# Designing an antibody Fv against a bacterial DNA methyltransferase

The target is a bacterial DNA methyltransferase, possibly a single domain of it: MPSRDELMTRLAEVRDPEINMSIVELGLVYDIQAEENGDVLVTMTLTSPGCPLGPVIRGEAYAKLKEFPQVKDVDVQIVWNPPWDPRTMASEDVRMALGIW

The starting binder (chains H: and L:, each numbered sequentially; target residues take no prefix): VH: QVQLVQSGAEVKKPGASVKVSCRASGYSISFAEFSWVRQAPGQGLEWMGWIIPASSALDYSQKLQGRVTMTTDTSTNTVYMELRTLQSDDTAVYYCARGGEDDEGESFDYGMAVWGQGTTVTVSS VL: DVVMTQSPLSLPVTLGQPASISCRSSQSLRRFNLYDNLNWFQQGPGQSPRRLIYKVSNRDSGVPDRFSGSGSGTDFTLKISRVEAEDVGVYYCMQEIRMKYTFGGGTKVEIK

All structures and outcomes here are computed, with binding judged from predicted interfaces rather than measured.

## Trial 1

The replacements are H:E33L in CDR-H1, and H:E106Y and H:S107T in CDR-H3. H:E33 forms a salt bridge with R58 on the target's helix, H:E106 pairs backbones with W80, and H:S107 grazes I78, V79 and W80.

As a variant of the starting design, this is a weaker predicted binder. The Fv repositions, and H:Y106 reaches L46 and C51, while H:L33 and H:T107 find no lasting partner. Losing the R58 bridge and the backbone pairing with I78 and W80 probably outweighs the new contacts.

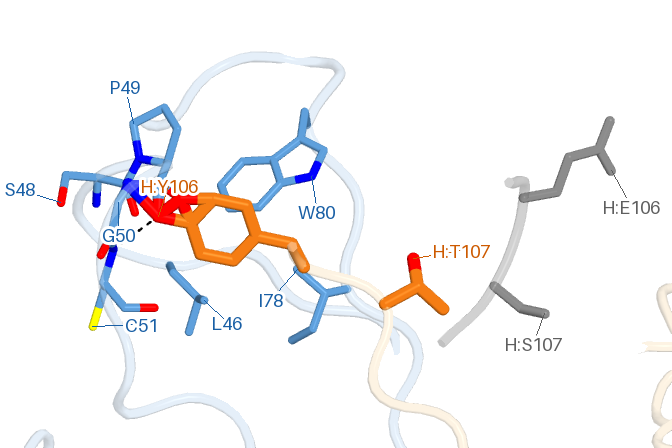
H:E106Y and H:S107T near L46, C51 and W80, with old side chains gray (overlaid on the new pose), new ones orange and target residues blue. In every panel, a dashed line is a polar contact in that particular model; only those that persist from model to model count as bonds in the text.

## Trial 2

Next come H:F108V in CDR-H3 and L:R98Y in CDR-L3. H:F108 lies against G54, P55, I78 and W80 and pairs backbones with I78. L:R98 forms salt bridges with D39 and D73 and touches D75.

The way I see it, the pair is a non-event for predicted binding, so the start remains the running best. H:V108 lets go of the helix but keeps I78 and W80. L:Y98 covers the same aspartates and hydrogen-bonds to D75 through the backbone. This suggests that neither the ring at H:108 nor the charge at L:98 is indispensable.

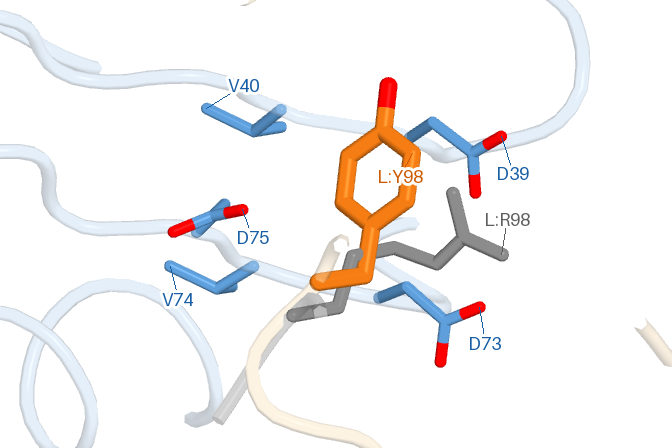
L:R98Y beside D39, D73, V74 and D75.

## Trial 3

This trial combines H:E33Y, H:W50I and L:R98I. The old residues supply a bridge to R58, aromatic contact from CDR-H2 to Y62, and bridges to D39 and D73, respectively.

The binder bearing them falls far below the running best in the prediction. No reliable binding arrangement emerges, so new contacts cannot be read. Disturbing several anchors at once is a plausible cause.

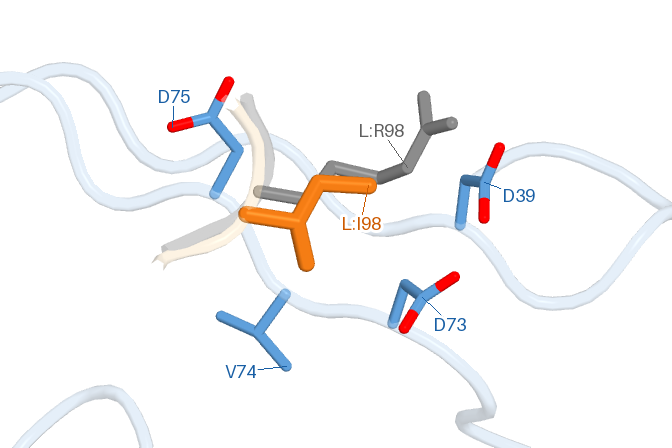
L:R98I near D39, D73 and D75, with the variant overlaid on the earlier design's pose.

## Trial 4

H:F31I and H:Y110I each exchange a ring for a branched chain. H:F31, in CDR-H1, covers L53 and V56. H:Y110, in CDR-H3, rests against R58 and hydrogen-bonds to the I78 backbone.

This variant of the running best is expected to bind more weakly. H:I31 retains only L53, and H:I110 only R58. The H:E33 bridge and the backbone pairing with I78 and W80 also disappear, so the ring at H:110 may help hold its neighbours in place.

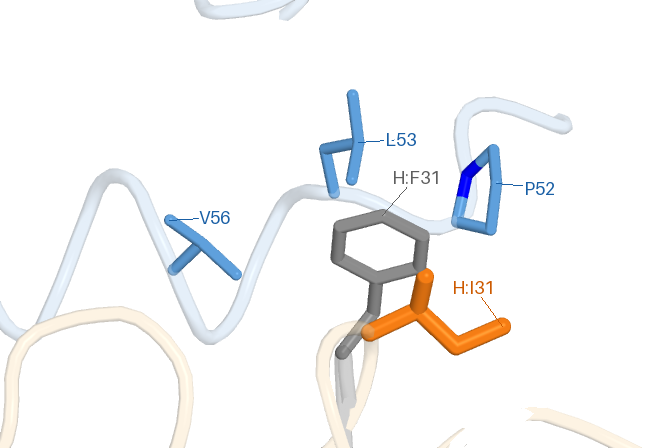
H:F31I beside P52, L53 and V56.

## Trial 5

The replacements are H:F31H and, in CDR-H2, H:S55A. H:F31 touches L53 and V56, and H:S55 sits against E60 on the helix.

I read the pair as a gain for predicted binding, and it becomes the running best. H:H31 keeps L53, while H:A55 meets both G59 and E60. A methyl group may suit the flat surface beside a helical glycine, though the credit cannot be divided. V56 contact is lost here too, so that loss alone probably does not explain trial 4.

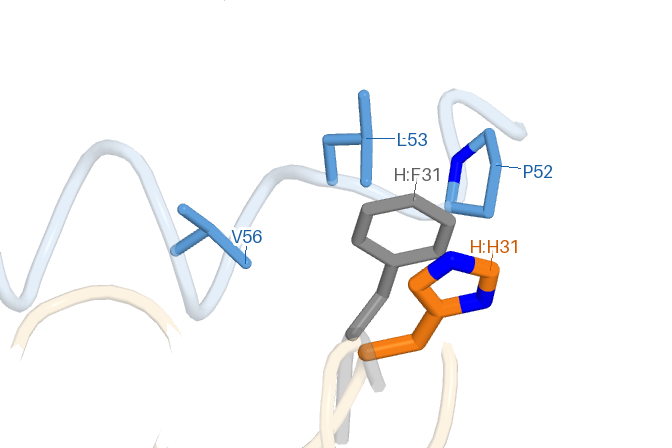
H:F31H beside P52, L53 and V56.

## Trial 6

H:D59P in CDR-H2 and H:D103Y in CDR-H3 replace aspartates that only brush Y62 and W80, respectively.

The binder bearing them underperforms the running best in the model. H:P59 settles against Y62, and H:Y103 reaches P49 and G50 and makes a backbone hydrogen bond to W80. However, H:A55 loses E60 and H:A57 loses G59. Proline's rigid backbone may disturb how CDR-H2 sits on the helix.

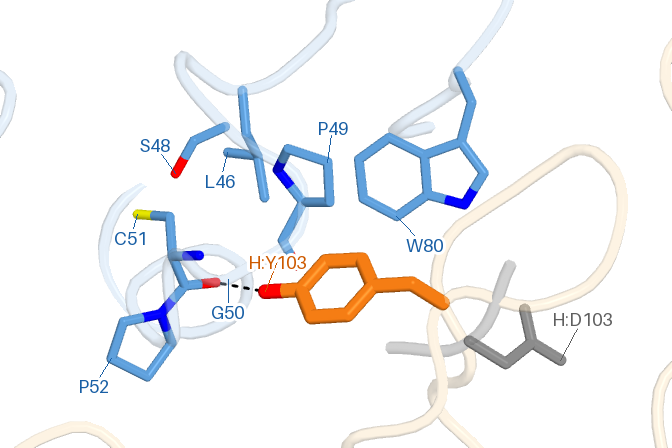
H:D103Y beside P49, G50 and W80.

## Trial 7

Here H:W50F, H:A54L and H:D102E come together. In CDR-H2, H:W50 touches Y62 and H:A54 touches V56. In CDR-H3, H:D102 contacts P49 and W80 and hydrogen-bonds to the G50 backbone.

As a variant of the running best, this is a much weaker predicted binder. H:F50 and H:L54 keep their partners, but H:E102 merely skims the loop from P49 to P52. Glutamate preserves the charge yet may be too long for the G50 hydrogen bond. The size changes in CDR-H2 could also contribute.

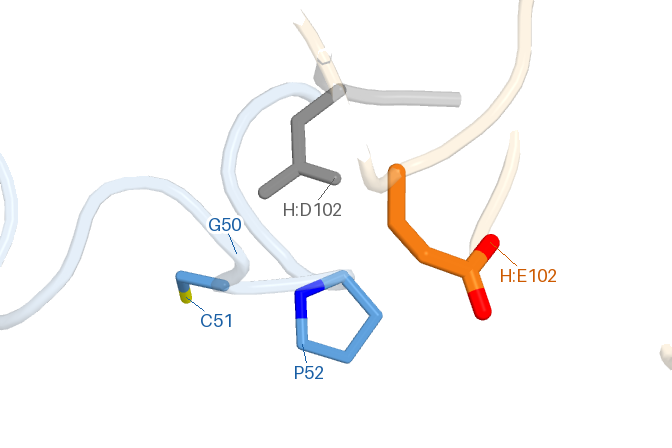
H:D102E near G50, C51 and P52, with the old binder overlaid on the new pose.

## Trial 8

The replacements are H:E106S, L:R98G and L:M99S. H:E106 pairs backbones with W80, and L:R98 engages D39 and D75. Its CDR-L3 neighbour L:M99 lies among R58, Y62, D75 and V76.

To my eye, the set is a loss for computed binding. The Fv moves, H:S106 disengages, L:G98 and L:S99 make backbone hydrogen bonds to D73, and L:S99 also bonds to Y62. The salt bridge from L:E96 to R58 breaks. Serine probably cannot fill the space between helix and strand as methionine does.

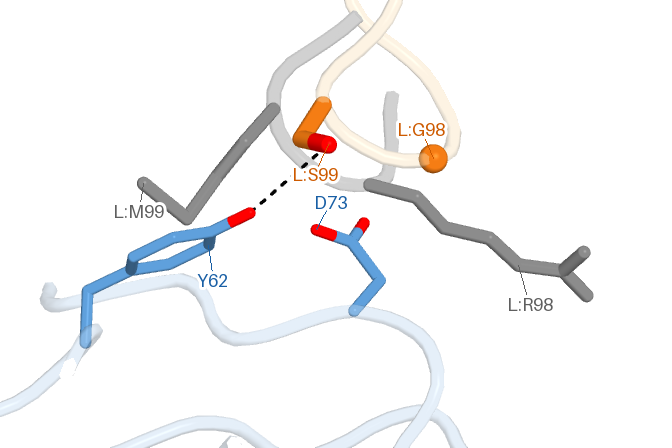
L:M99S and L:R98G near Y62 and D73, with the old binder overlaid on the new pose.

## Trial 9

This trial makes H:D102N, L:M99E and L:K100F. H:D102 holds the loop at G50, L:M99 sits between helix and strand, and L:K100 forms a salt bridge with D73.

The binder bearing them is predicted to perform far worse than the running best. It docks differently: L:E99 pairs with K66, L:F100 has no stable partner, and H:N102 only grazes L46 and I78. L:E96 again loses R58. Making CDR-L3 more negative probably clashes with the acidic patch around D73 and D75.

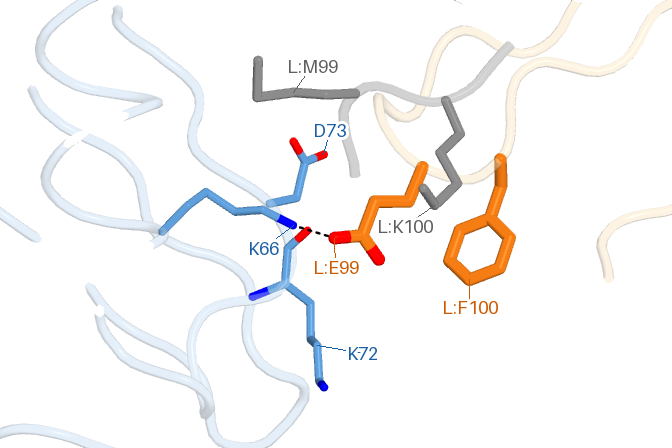
L:M99E and L:K100F near K66, K72 and D73, with the old binder overlaid on the new pose.

## Trial 10

H:Y27V alters a CDR-H1 residue with no persistent target contact, and H:A54V enlarges one that touches V56.

The variant is a weaker modelled binder than the running best. H:V27 stays clear of the target and H:V54 still meets V56, so the contacts do not explain the decline. Crowding at H:54 is possible, as is poorer support for CDR-H1.

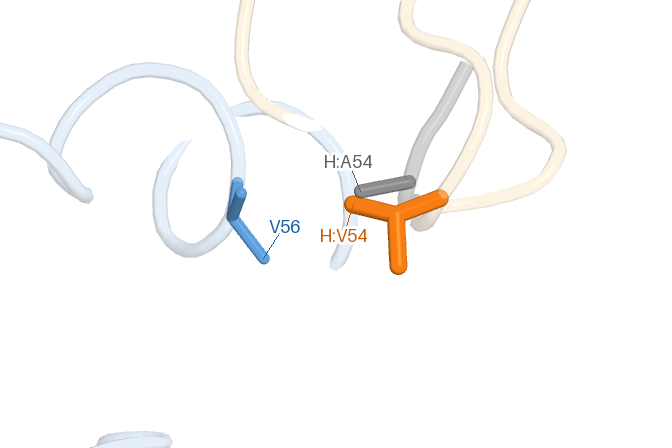
H:A54V beside V56.

## Trial 11

H:A54N and H:A57V enlarge CDR-H2 alanines that face V56 and G59, respectively.

As I see it, the pair is a predicted loss for binding. H:N54 stays on V56, while H:V57 trades G59 for Y62 and A63. H:A55 loses E60, and L:K100 loses its D73 bridge. Leucine, valine and asparagine at H:54 have all appeared in weaker designs, suggesting little spare room, although each came with other replacements.

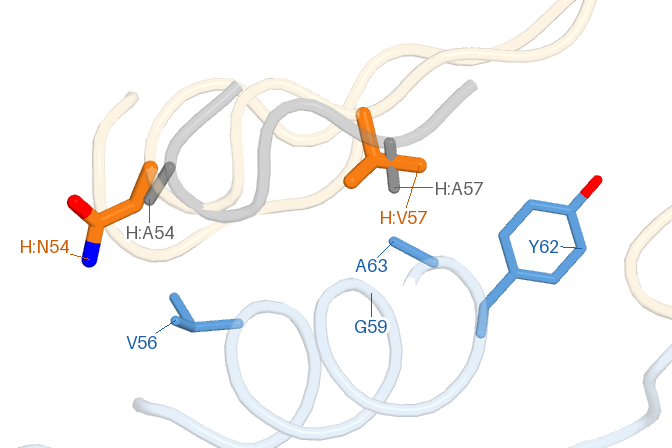
H:A57V and H:A54N along V56, G59, Y62 and A63.

## Trial 12

The replacements are H:A55V and H:S107E. H:A55 fits against G59 and E60, and H:S107 lightly touches I78 and W80.

The binder bearing them falls well short of the running best in predicted binding. H:V55 keeps only E60, and H:E107 just brushes W80. Valine may be too bulky beside the helix, and glutamate puts charge by a nonpolar surface, but these small contact changes hardly explain so large a drop.

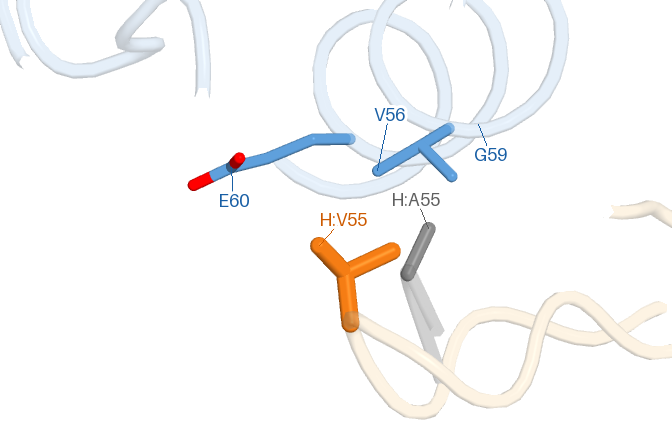
H:A55V beside V56, G59 and E60.

## Trial 13

L:L34R adds an arginine to CDR-L1, while L:R98N removes one from CDR-L3. L:L34 makes a backbone hydrogen bond to Q77. L:R98 has a salt bridge with D39 and a backbone hydrogen bond to D75.

This variant is a stronger predicted binder and becomes the running best. L:R34 forms a salt bridge with D75, while L:N98 keeps its backbone bond and touches D73. Nearby, L:R31 gains a bridge to E35, and L:Y35 bonds to Q77. Positive charge may be better placed against these acidic strands when it comes from CDR-L1.

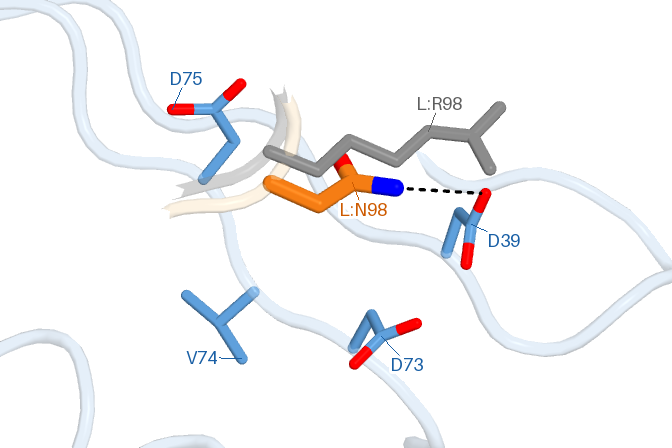
L:R98N beside D39, D73 and D75.

## Trial 14

This trial combines H:Y110K, L:R31G and L:Y35W. H:Y110 touches R58 and hydrogen-bonds to the V76 and I78 backbones. L:R31 forms salt bridges with E35 and D39, and L:Y35 engages Q77 and V79.

I take the set as a loss for predicted binding. The Fv shifts, none of the new residues holds a contact, and the H:E33 bridge and backbone bonds to W80 vanish. Lysine may be repelled by R58, while glycine gives up a charge that complements the acidic strands.

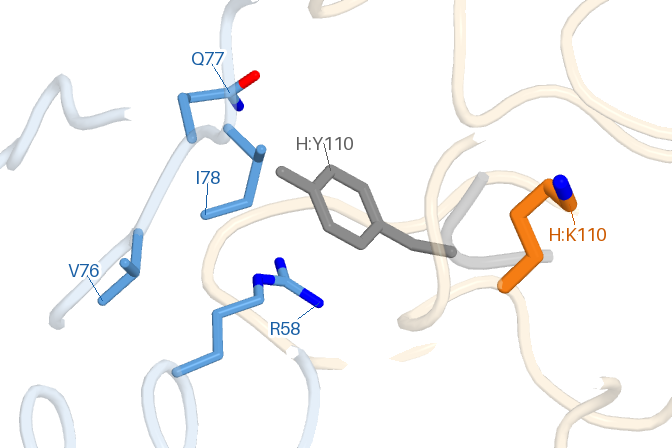
H:Y110K near R58, V76 and I78.

## Trial 15

The replacements are H:Y110F, L:F32L and L:Y35I. H:Y110 touches R58 and bonds to the V76 and I78 backbones. In CDR-L1, L:F32 covers Q33, E35 and L41, and L:Y35 contacts Q77 and V79.

The binder bearing them outperforms the running best in the prediction and takes its place. H:F110 gives up the hydrogen bonds but nestles among G54, P55, R58 and I78. L:L32 keeps the same partners, L:I35 keeps the Q77 bond, and L:Y101 gains a hydrogen bond to R58. Alongside the isoleucine and lysine variants, this suggests that the ring at H:110 matters more than its hydroxyl, though none isolates the position.

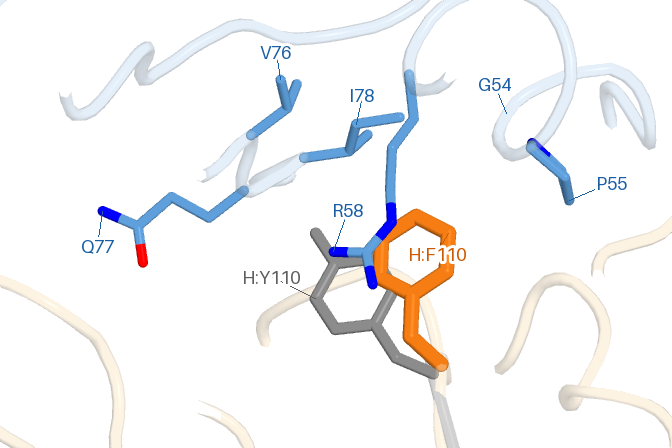
H:Y110F among G54, P55, R58 and I78.

## Trial 16

Next are H:S107K and L:E96L. H:S107 rests against V79. L:E96, in CDR-L3, forms a salt bridge with R58 but also lies near the like-charged D75.

As a variant of the running best, this is expected to bind less strongly. H:K107 loses contact, L:L96 only grazes D75, and the backbone pairing with I78 and W80 breaks. Relief from repulsion apparently does not repay these losses, and lysine may fit the strand edge poorly.

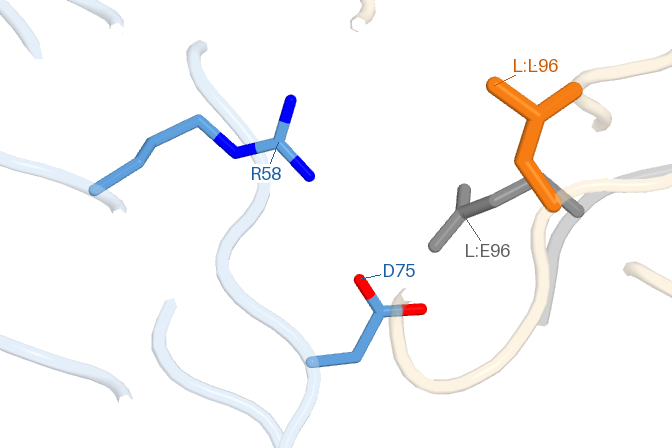
L:E96L near R58 and D75.

## Trial 17

The replacements are H:L58Y in CDR-H2 and L:N33G in CDR-L1. H:L58 brushes Y62, and L:N33 makes a backbone hydrogen bond to Q77.

The way I see it, predicted binding is essentially unchanged, and the running best stays. H:Y58 remains peripheral and L:G33 keeps the Q77 bond, probably because a backbone interaction needs no particular side chain here.

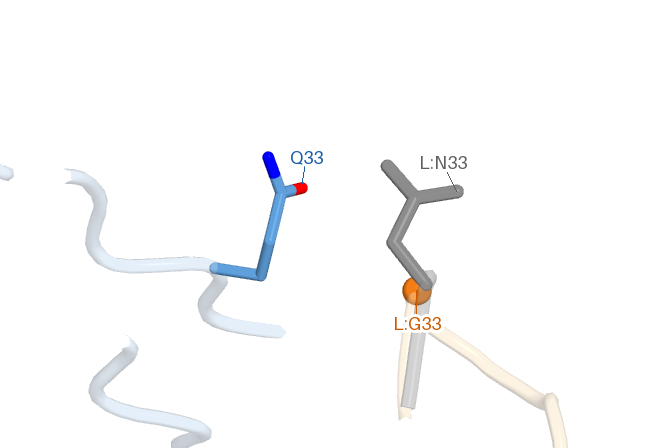
L:N33G with the target's Q33.

## What this target wants from a binder

The overall best comes from trial 15 and is predicted to bind far better than the start, with a confidently modelled interface. It carries H:F31H, H:S55A, H:Y110F, L:F32L, L:L34R, L:Y35I and L:R98N.

Its sequence is: VH: QVQLVQSGAEVKKPGASVKVSCRASGYSISHAEFSWVRQAPGQGLEWMGWIIPAASALDYSQKLQGRVTMTTDTSTNTVYMELRTLQSDDTAVYYCARGGEDDEGESFDFGMAVWGQGTTVTVSS VL: DVVMTQSPLSLPVTLGQPASISCRSSQSLRRLNRIDNLNWFQQGPGQSPRRLIYKVSNRDSGVPDRFSGSGSGTDFTLKISRVEAEDVGVYYCMQEINMKYTFGGGTKVEIK

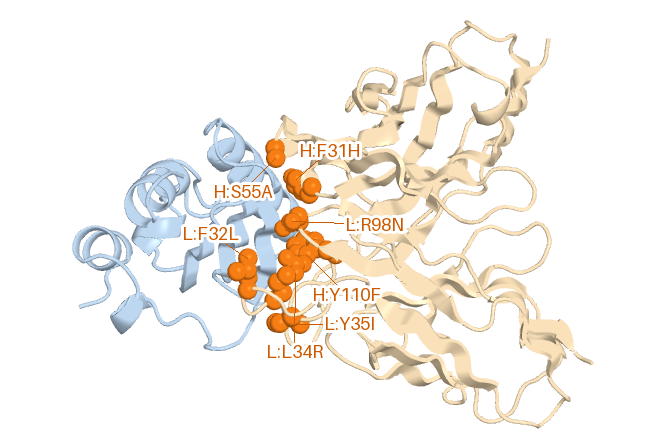
The final complex, with the target pale blue, the binder pale orange and side chains that differ from the start as orange spheres.

The predictions favor acidic residues at H:33 and L:96 to hold R58, with a phenyl ring at H:110 and methionine at L:99 between helix and strand. Along the helix, they favor alanines at H:54, H:55 and H:57, and tryptophan at H:50 against Y62.

In CDR-H3, they favor backbone pairing from H:106 and H:108 to W80 and I78, a nonpolar side chain at H:108, serine at H:107 and aspartate at H:102. The acidic patch of E35, D39, D73 and D75 suits positive residues at L:31, L:34 and L:100, while L:98 can be neutral.

Since every trial combines replacements, these preferences are inferences. The predictions argue against bulk where CDR-H2 meets the helix, long charged side chains at H:107, extra negative charge in CDR-L3, and new contacts bought at the expense of the R58 bridges or the backbone pairing.